# Editing an antibody Fv against ThiS

Our target was the sulfur carrier protein ThiS from Dermatophilaceae: MPDPAHDHHLHAAPDEAPVDADPVGAVRVHVNDEPRTVATGTTCRDLVADLTGRAIGDDGRPLEGPGLGSALAVDGEVVPRGAWALTPLTDGARLEFVTAVQGG

We started from this Fv, numbered sequentially along each chain: VH: EVKLVESGGGLVQPGGSLKLSCAASGINFGDYGMSWVRQTPEKRLEWVAYISKKGNDKYYPDTVKGRFTISRDNAKNSLYLQMSSLRSEDTAMYYCARNLFVRSPEDDDSVWGAGTTVTVSS VL: DIQMTQSPSSLSASLGGKVTITCKASQDVLKLVAWYQHKPGKGPRLLIQYASILRPDIPSRFTGSGSGRDYSFSISNLEPEDIAIYYCLQDFFGATFGGGTQLEIK

All structures and changes in binding were computed predictions, and none was confirmed by measurement.

## Trial 1: VH 103 and VL 92

With isoleucine in place of VH Arg103 and glycine in place of VL Phe92, the target was predicted to find the binder a looser partner. The arginine had hydrogen-bonded to the backbone of target Pro62 and Gly65, while the phenylalanine lay against target Gly69 and Arg81. The variant could not be placed reliably, and the starting design remained our template.

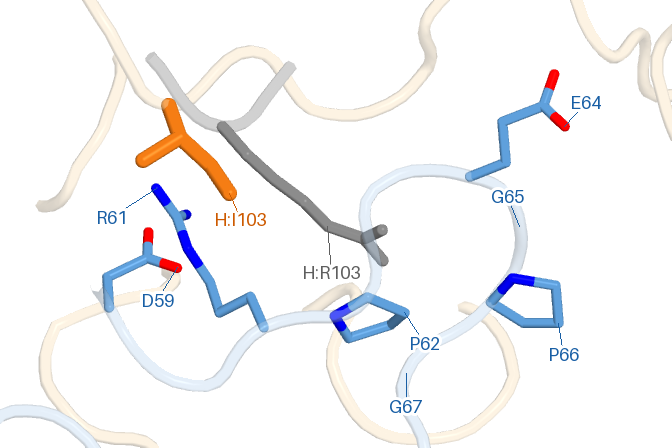
Isoleucine (orange) in place of VH Arg103 (gray), overlaid on the template's pose, with target residues including Arg61, Pro62 and Gly65 in blue. Each close-up shows one of several predicted models, with close polar atoms joined by dashes; the description keeps to bonds found in a majority of the models.

## Trial 2: VL 91

Taken alone, leucine in place of VL Asp91 might well tighten binding, the prediction said. Both residues only grazed target Gly67, so local contacts did not explain the gain. Elsewhere, VH Tyr50 gained a hydrogen bond to target Glu64, and VL Phe92 lost its backbone bond to target Leu68. This variant became the template.

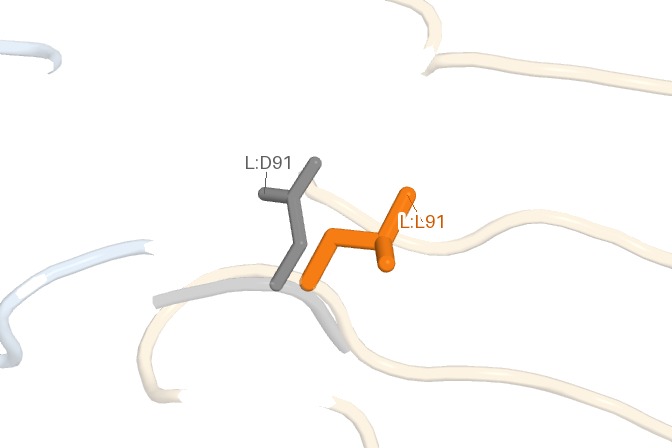
Leucine in place of VL Asp91, with no target residue near enough to draw.

## Trial 3: VL 32 and 92

In our computational screen, isoleucine in place of VL Leu32 with glutamine in place of VL Phe92 was predicted to weaken binding. The original residues had rested against target Arg61 and Arg81, respectively. With no trustworthy structure of the variant, we could not tell what became of those contacts.

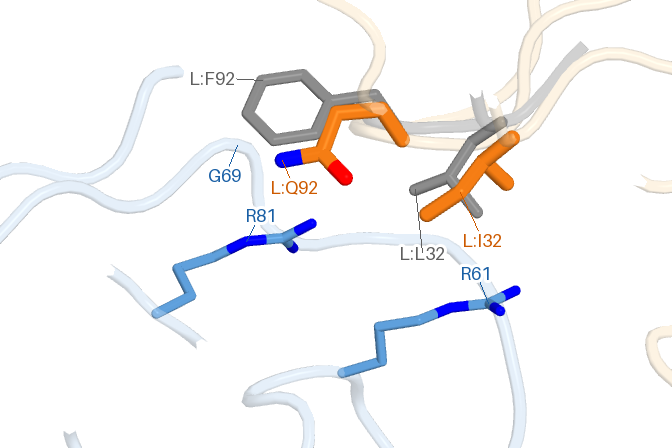
Isoleucine at VL 32 and glutamine at VL 92, overlaid on the template's pose beside target Arg61, Gly69 and Arg81.

## Trial 4: VH 59

With glutamine in place of VH Tyr59, the target was expected to find the binder an essentially unchanged partner. Glutamine gave up tyrosine's hydrogen bond to target Arg54, kept touching Pro66 and reached Val101. The binder shifted, and VH Tyr50 took over the bond to target Arg54, perhaps compensating. The edit was not kept.

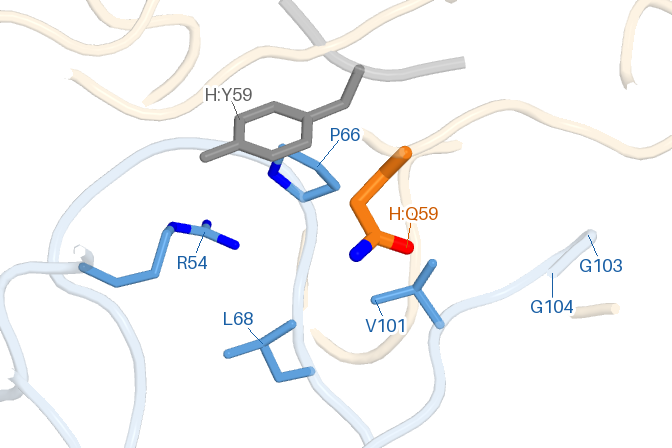
Glutamine in place of VH Tyr59, near target Arg54, Pro66 and Val101.

## Trial 5: VL 32

On its own, aspartate in place of VL Leu32 was modelled as binding far more tightly than the template. Leucine had simply leaned on target Arg61, whereas aspartate formed salt bridges with both Arg61 and Arg81. A negative charge between two positive ones offered a natural explanation. VH Lys53 also gained a salt bridge to target Glu64, and we carried the edit forward.

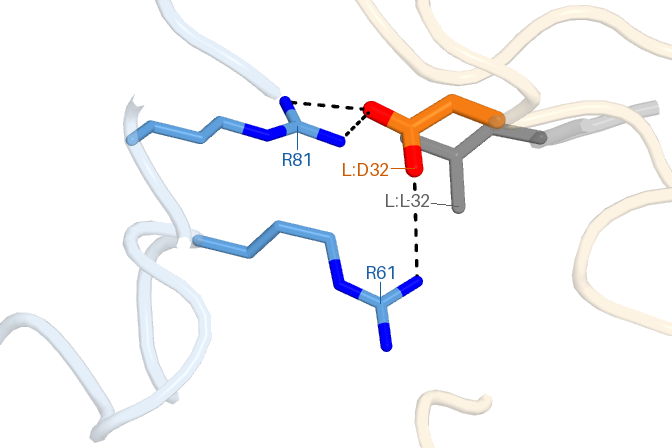
Aspartate in place of VL Leu32, with target Arg61 and Arg81.

## Trial 6: VH 52

Asparagine in place of VH Ser52 was predicted to weaken binding. Either side chain only brushed target Glu64, but neighbouring VH Lys53 stopped packing against that glutamate. The larger amide may have disturbed the binder's loop, though the evidence was thin.

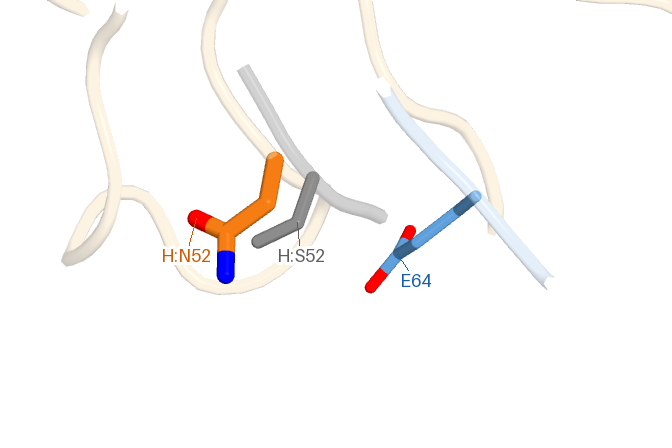
Asparagine in place of VH Ser52, beside target Glu64.

## Trial 7: VH 101 and VL 93

With leucine in place of both VH Phe101 and VL Phe93, the target was predicted to find the binder a far looser partner. VL Leu93 still touched target Gly69 and Ala100, but VH Leu101 lost the ring's contacts with target Gly65 and Pro66, and the binder moved. A flat ring may suit that glycine-proline surface, although neither edit was tested alone.

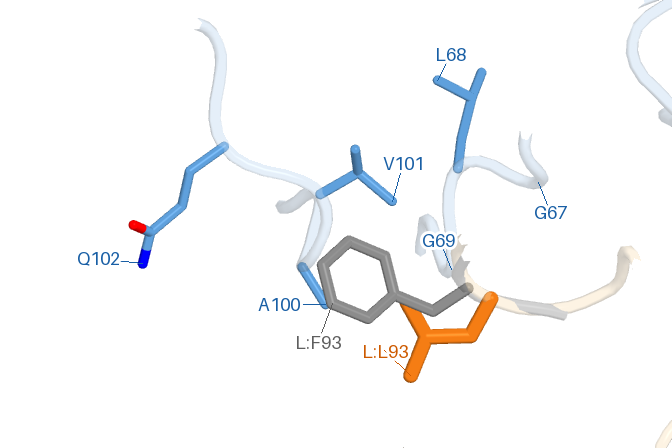
Leucine in place of VL Phe93, near target Gly69 and Ala100.

## Trial 8: VL 93

Taken alone, aspartate in place of VL Phe93 was expected to bind about as tightly as the template. Contact with target Ala100 disappeared and that with Gly69 survived, while VL Phe92 regained its backbone bond to target Leu68. The ring seemed dispensable in this setting, but the template stayed as it was.

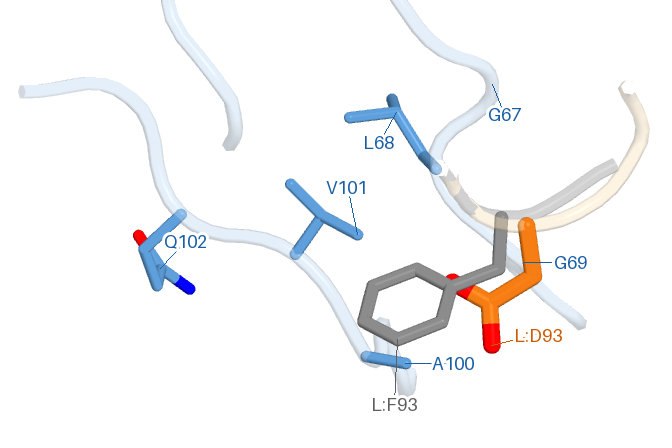
Aspartate in place of VL Phe93, near target Leu68, Gly69 and Ala100.

## Trial 9: VL 30 and 92

In our screen, tryptophan in place of VL Leu30 with glutamine in place of VL Phe92 was predicted to weaken binding greatly. Tryptophan met target Pro80 instead of Arg81, and glutamine lost the backbone bond to target Gly69. In the shifted complex, VL Asp32 also lost its salt bridge to target Arg81, a plausible cost of the pair.

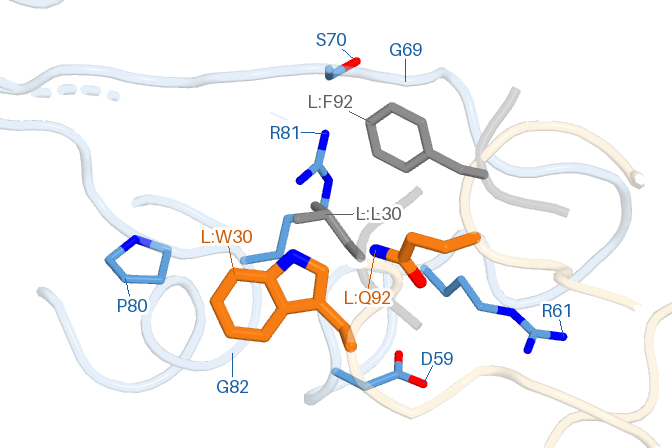
Tryptophan at VL 30 and glutamine at VL 92, near target Gly69, Pro80 and Arg81.

## Trial 10: VL 92

With serine in place of VL Phe92, the target was expected to find the binder a looser partner. Serine hydrogen-bonded to target Arg81 but let go of Gly69. The binder shifted, breaking the salt bridges from VL Asp32 to target Arg81 and from VH Lys53 to target Glu64. This single edit suggested that the ring helped position the wider interface.

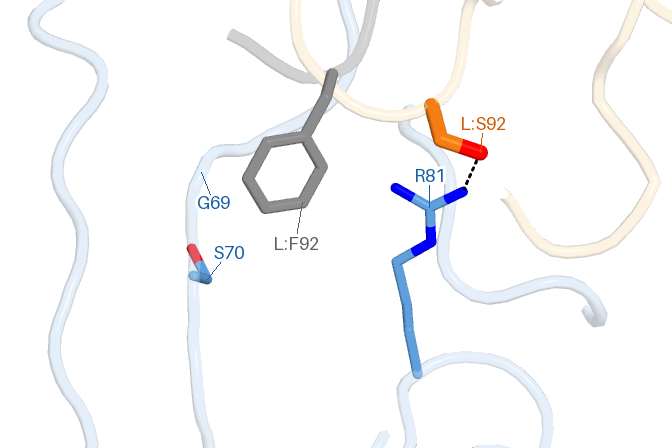
Serine in place of VL Phe92, with target Gly69, Ser70 and Arg81.

## Trial 11: VL 32 and 93

Together, asparagine in place of VL Asp32 and valine in place of VL Phe93 might well leave binding far weaker, the prediction said. Asparagine offered a hydrogen bond to target Arg61 where aspartate had bridged both arginines, and valine fell short of target Ala100. Since trial 8 had tolerated losing that alanine contact, the missing charge was the likelier cause, though it was not isolated.

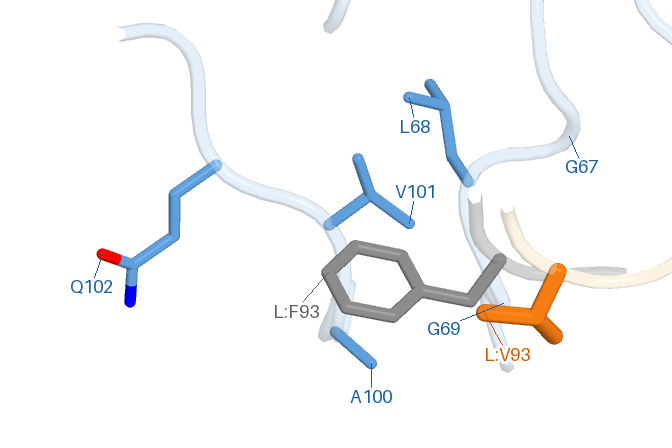
Valine in place of VL Phe93, near target Gly69 and Ala100.

## Trial 12: VL 91 and 94

Aspartate in place of both VL Leu91 and VL Gly94 was predicted to strengthen binding. Position 91, back to its starting residue, still scarcely reached target Gly67, and position 94 kept its backbone bond to that glycine. The gain may have been indirect: VH Arg103 and VL Phe92 picked up hydrogen bonds to the target backbone at Gly65 and Leu68, respectively. Both edits entered the template, their separate shares unknown.

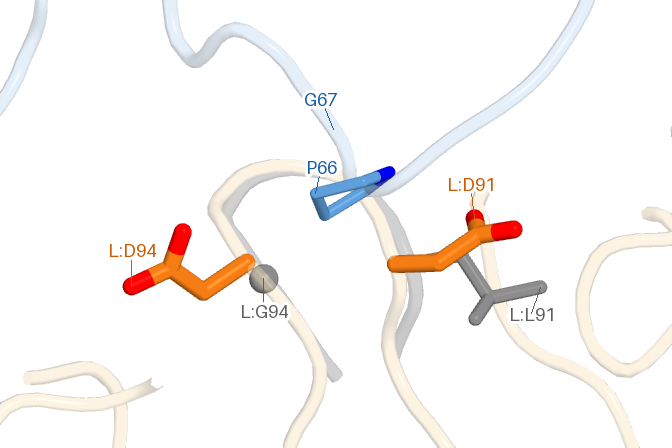
Aspartates at VL 91 and 94, with target Pro66 and Gly67.

## Trial 13: VL 93

With aspartate in place of VL Phe93 on this template, the target was predicted to find the binder a far looser partner. Contact with target Gly69 persisted, but VH Trp47 and VH Phe101 came away from target Pro66. The same edit had been neutral in trial 8. Now it joined aspartates at VL 91 and 94, and the crowded charges may have distorted the loop.

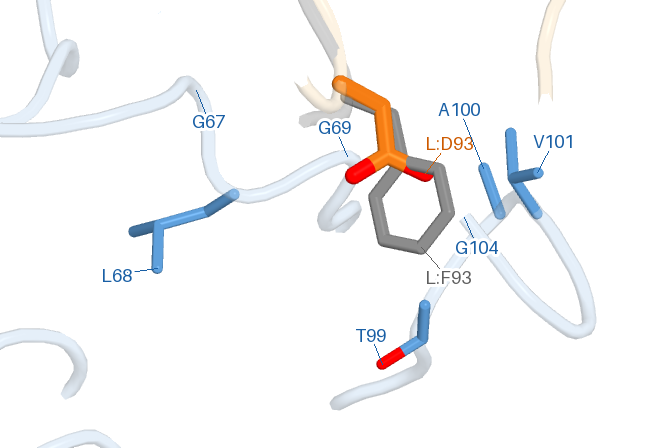
Aspartate in place of VL Phe93, near target Gly67, Gly69 and Ala100.

## Trial 14: VH 103

By itself, valine in place of VH Arg103 was modelled as binding far less tightly than the template. Arginine had lain along target Arg61 and Pro62 and hydrogen-bonded to the backbone of Pro62 and Gly65. Short, nonpolar valine hardly reached the target, and VH Phe101 lost its hold on target Gly65 and Pro66. Both length and hydrogen-bond donors probably mattered here.

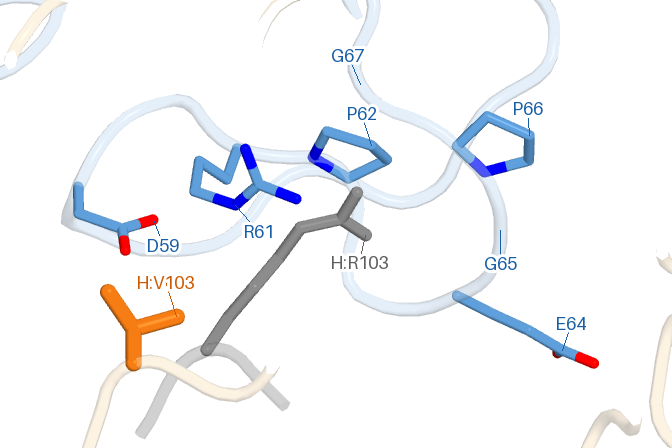
Valine in place of VH Arg103, near target Asp59, Arg61, Pro62 and Gly65.

## Trial 15: VL 30

In our screen, phenylalanine in place of VL Leu30 was predicted to leave binding about unchanged. The hydrogen bond to target Arg81 survived, as befitted one made by the binder's backbone. Leucine's packing against that arginine was lost, but VL Phe92 gained such a contact, perhaps balancing it. The template kept leucine.

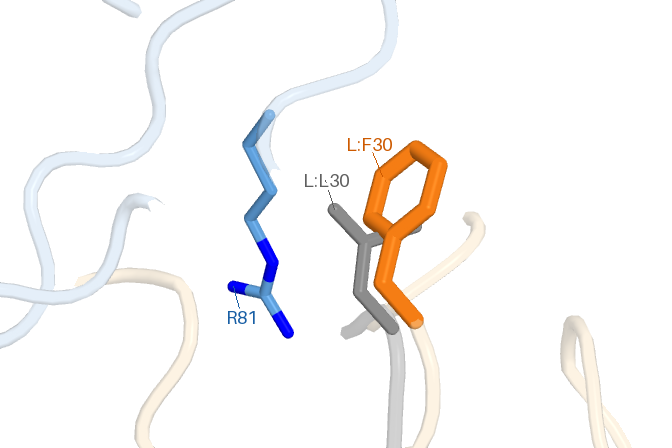
Phenylalanine in place of VL Leu30, beside target Arg81.

## Trial 16: VH 101 and VL 92

With tyrosine in place of VH Phe101 and serine in place of VL Phe92, the target was expected to find the binder a much looser partner. The original rings had covered target Gly65, Pro66 and Gly69, and no dependable structure showed the new contacts. Serine had already fared worse alone, so we learned little about tyrosine.

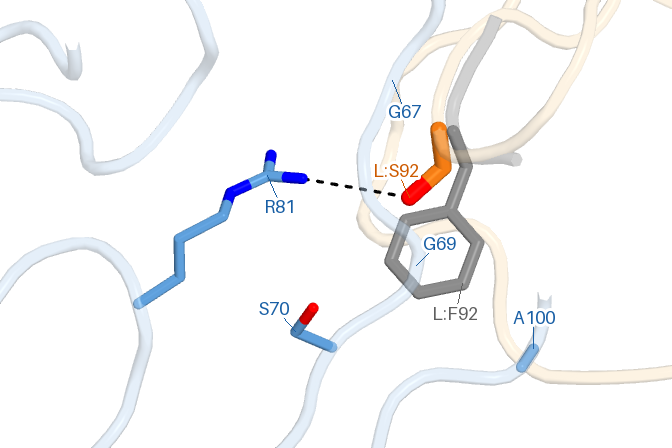
Serine in place of VL Phe92, near target Gly69 and Arg81.

## Trial 17: VL 92

Taken alone, proline in place of VL Phe92 might well weaken binding sharply, according to the prediction. Phenylalanine's backbone had hydrogen-bonded with that of target Leu68 and Gly69. Proline lacks an amide hydrogen and restricts the backbone, which could have spoiled this pairing, but the modelled complex was too uncertain to show it.

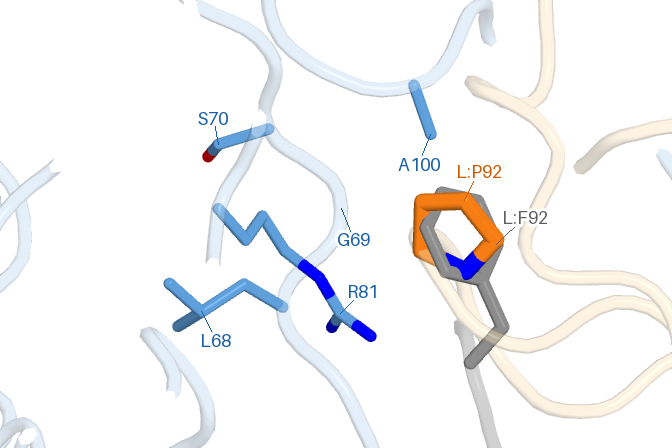
Proline in place of VL Phe92, near target Leu68, Gly69 and Arg81.

## Trial 18: VL 91 and 92

Glutamine in place of VL Asp91 with glycine in place of VL Phe92 was predicted to weaken binding greatly. The binder shifted, with glutamine reaching target Arg61 and glycine bonding to target Arg81. Those new contacts apparently could not make up for the lost ring and the backbone pairing with target Leu68 and Gly69.

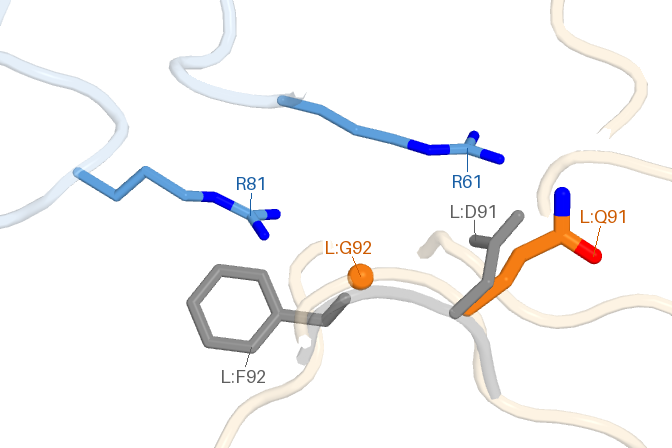
Glutamine at VL 91 and glycine at VL 92 near target Arg61 and Arg81, with the old binder overlaid on the new pose.

## What this target wanted from a binder

The best design came from trial 12 and was predicted to bind far better than the start. With VL 91 restored, it differed only by aspartates in place of VL Leu32 and VL Gly94.

Its sequence was: VH: EVKLVESGGGLVQPGGSLKLSCAASGINFGDYGMSWVRQTPEKRLEWVAYISKKGNDKYYPDTVKGRFTISRDNAKNSLYLQMSSLRSEDTAMYYCARNLFVRSPEDDDSVWGAGTTVTVSS VL: DIQMTQSPSSLSASLGGKVTITCKASQDVLKDVAWYQHKPGKGPRLLIQYASILRPDIPSRFTGSGSGRDYSFSISNLEPEDIAIYYCLQDFFDATFGGGTQLEIK

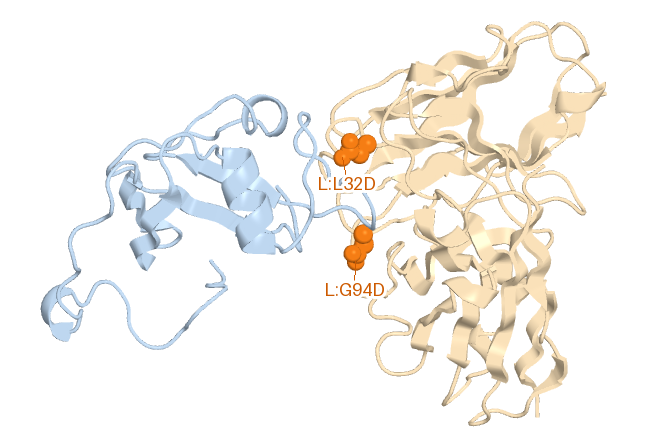
The final complex, with the target pale blue, the binder pale orange and side chains that differ from the start as orange spheres.

The predictions favored a negative charge at VL 32, between target Arg61 and Arg81, and a close fit along the target loop from Arg61 to Gly69. That fit drew on arginine at VH 103 to bond with the target backbone, phenylalanine at VL 92 against target Gly69, and the aromatic rings of VH Trp47, Tyr50, Tyr59 and Phe101 around target Pro66. VL 94 held target Gly67 through its backbone, and aspartate was favored there when introduced alongside VL Asp91.

VH 59 tolerated glutamine and VL 30 tolerated phenylalanine. The predictions argued against shortening VH Arg103, replacing VL Phe92, putting asparagine at VH 52 and, less directly, neutralizing VL Asp32. They also disfavored aspartate at VL 93 once VL 91 and 94 were acidic: an edit that looked harmless on one template could be costly on the next.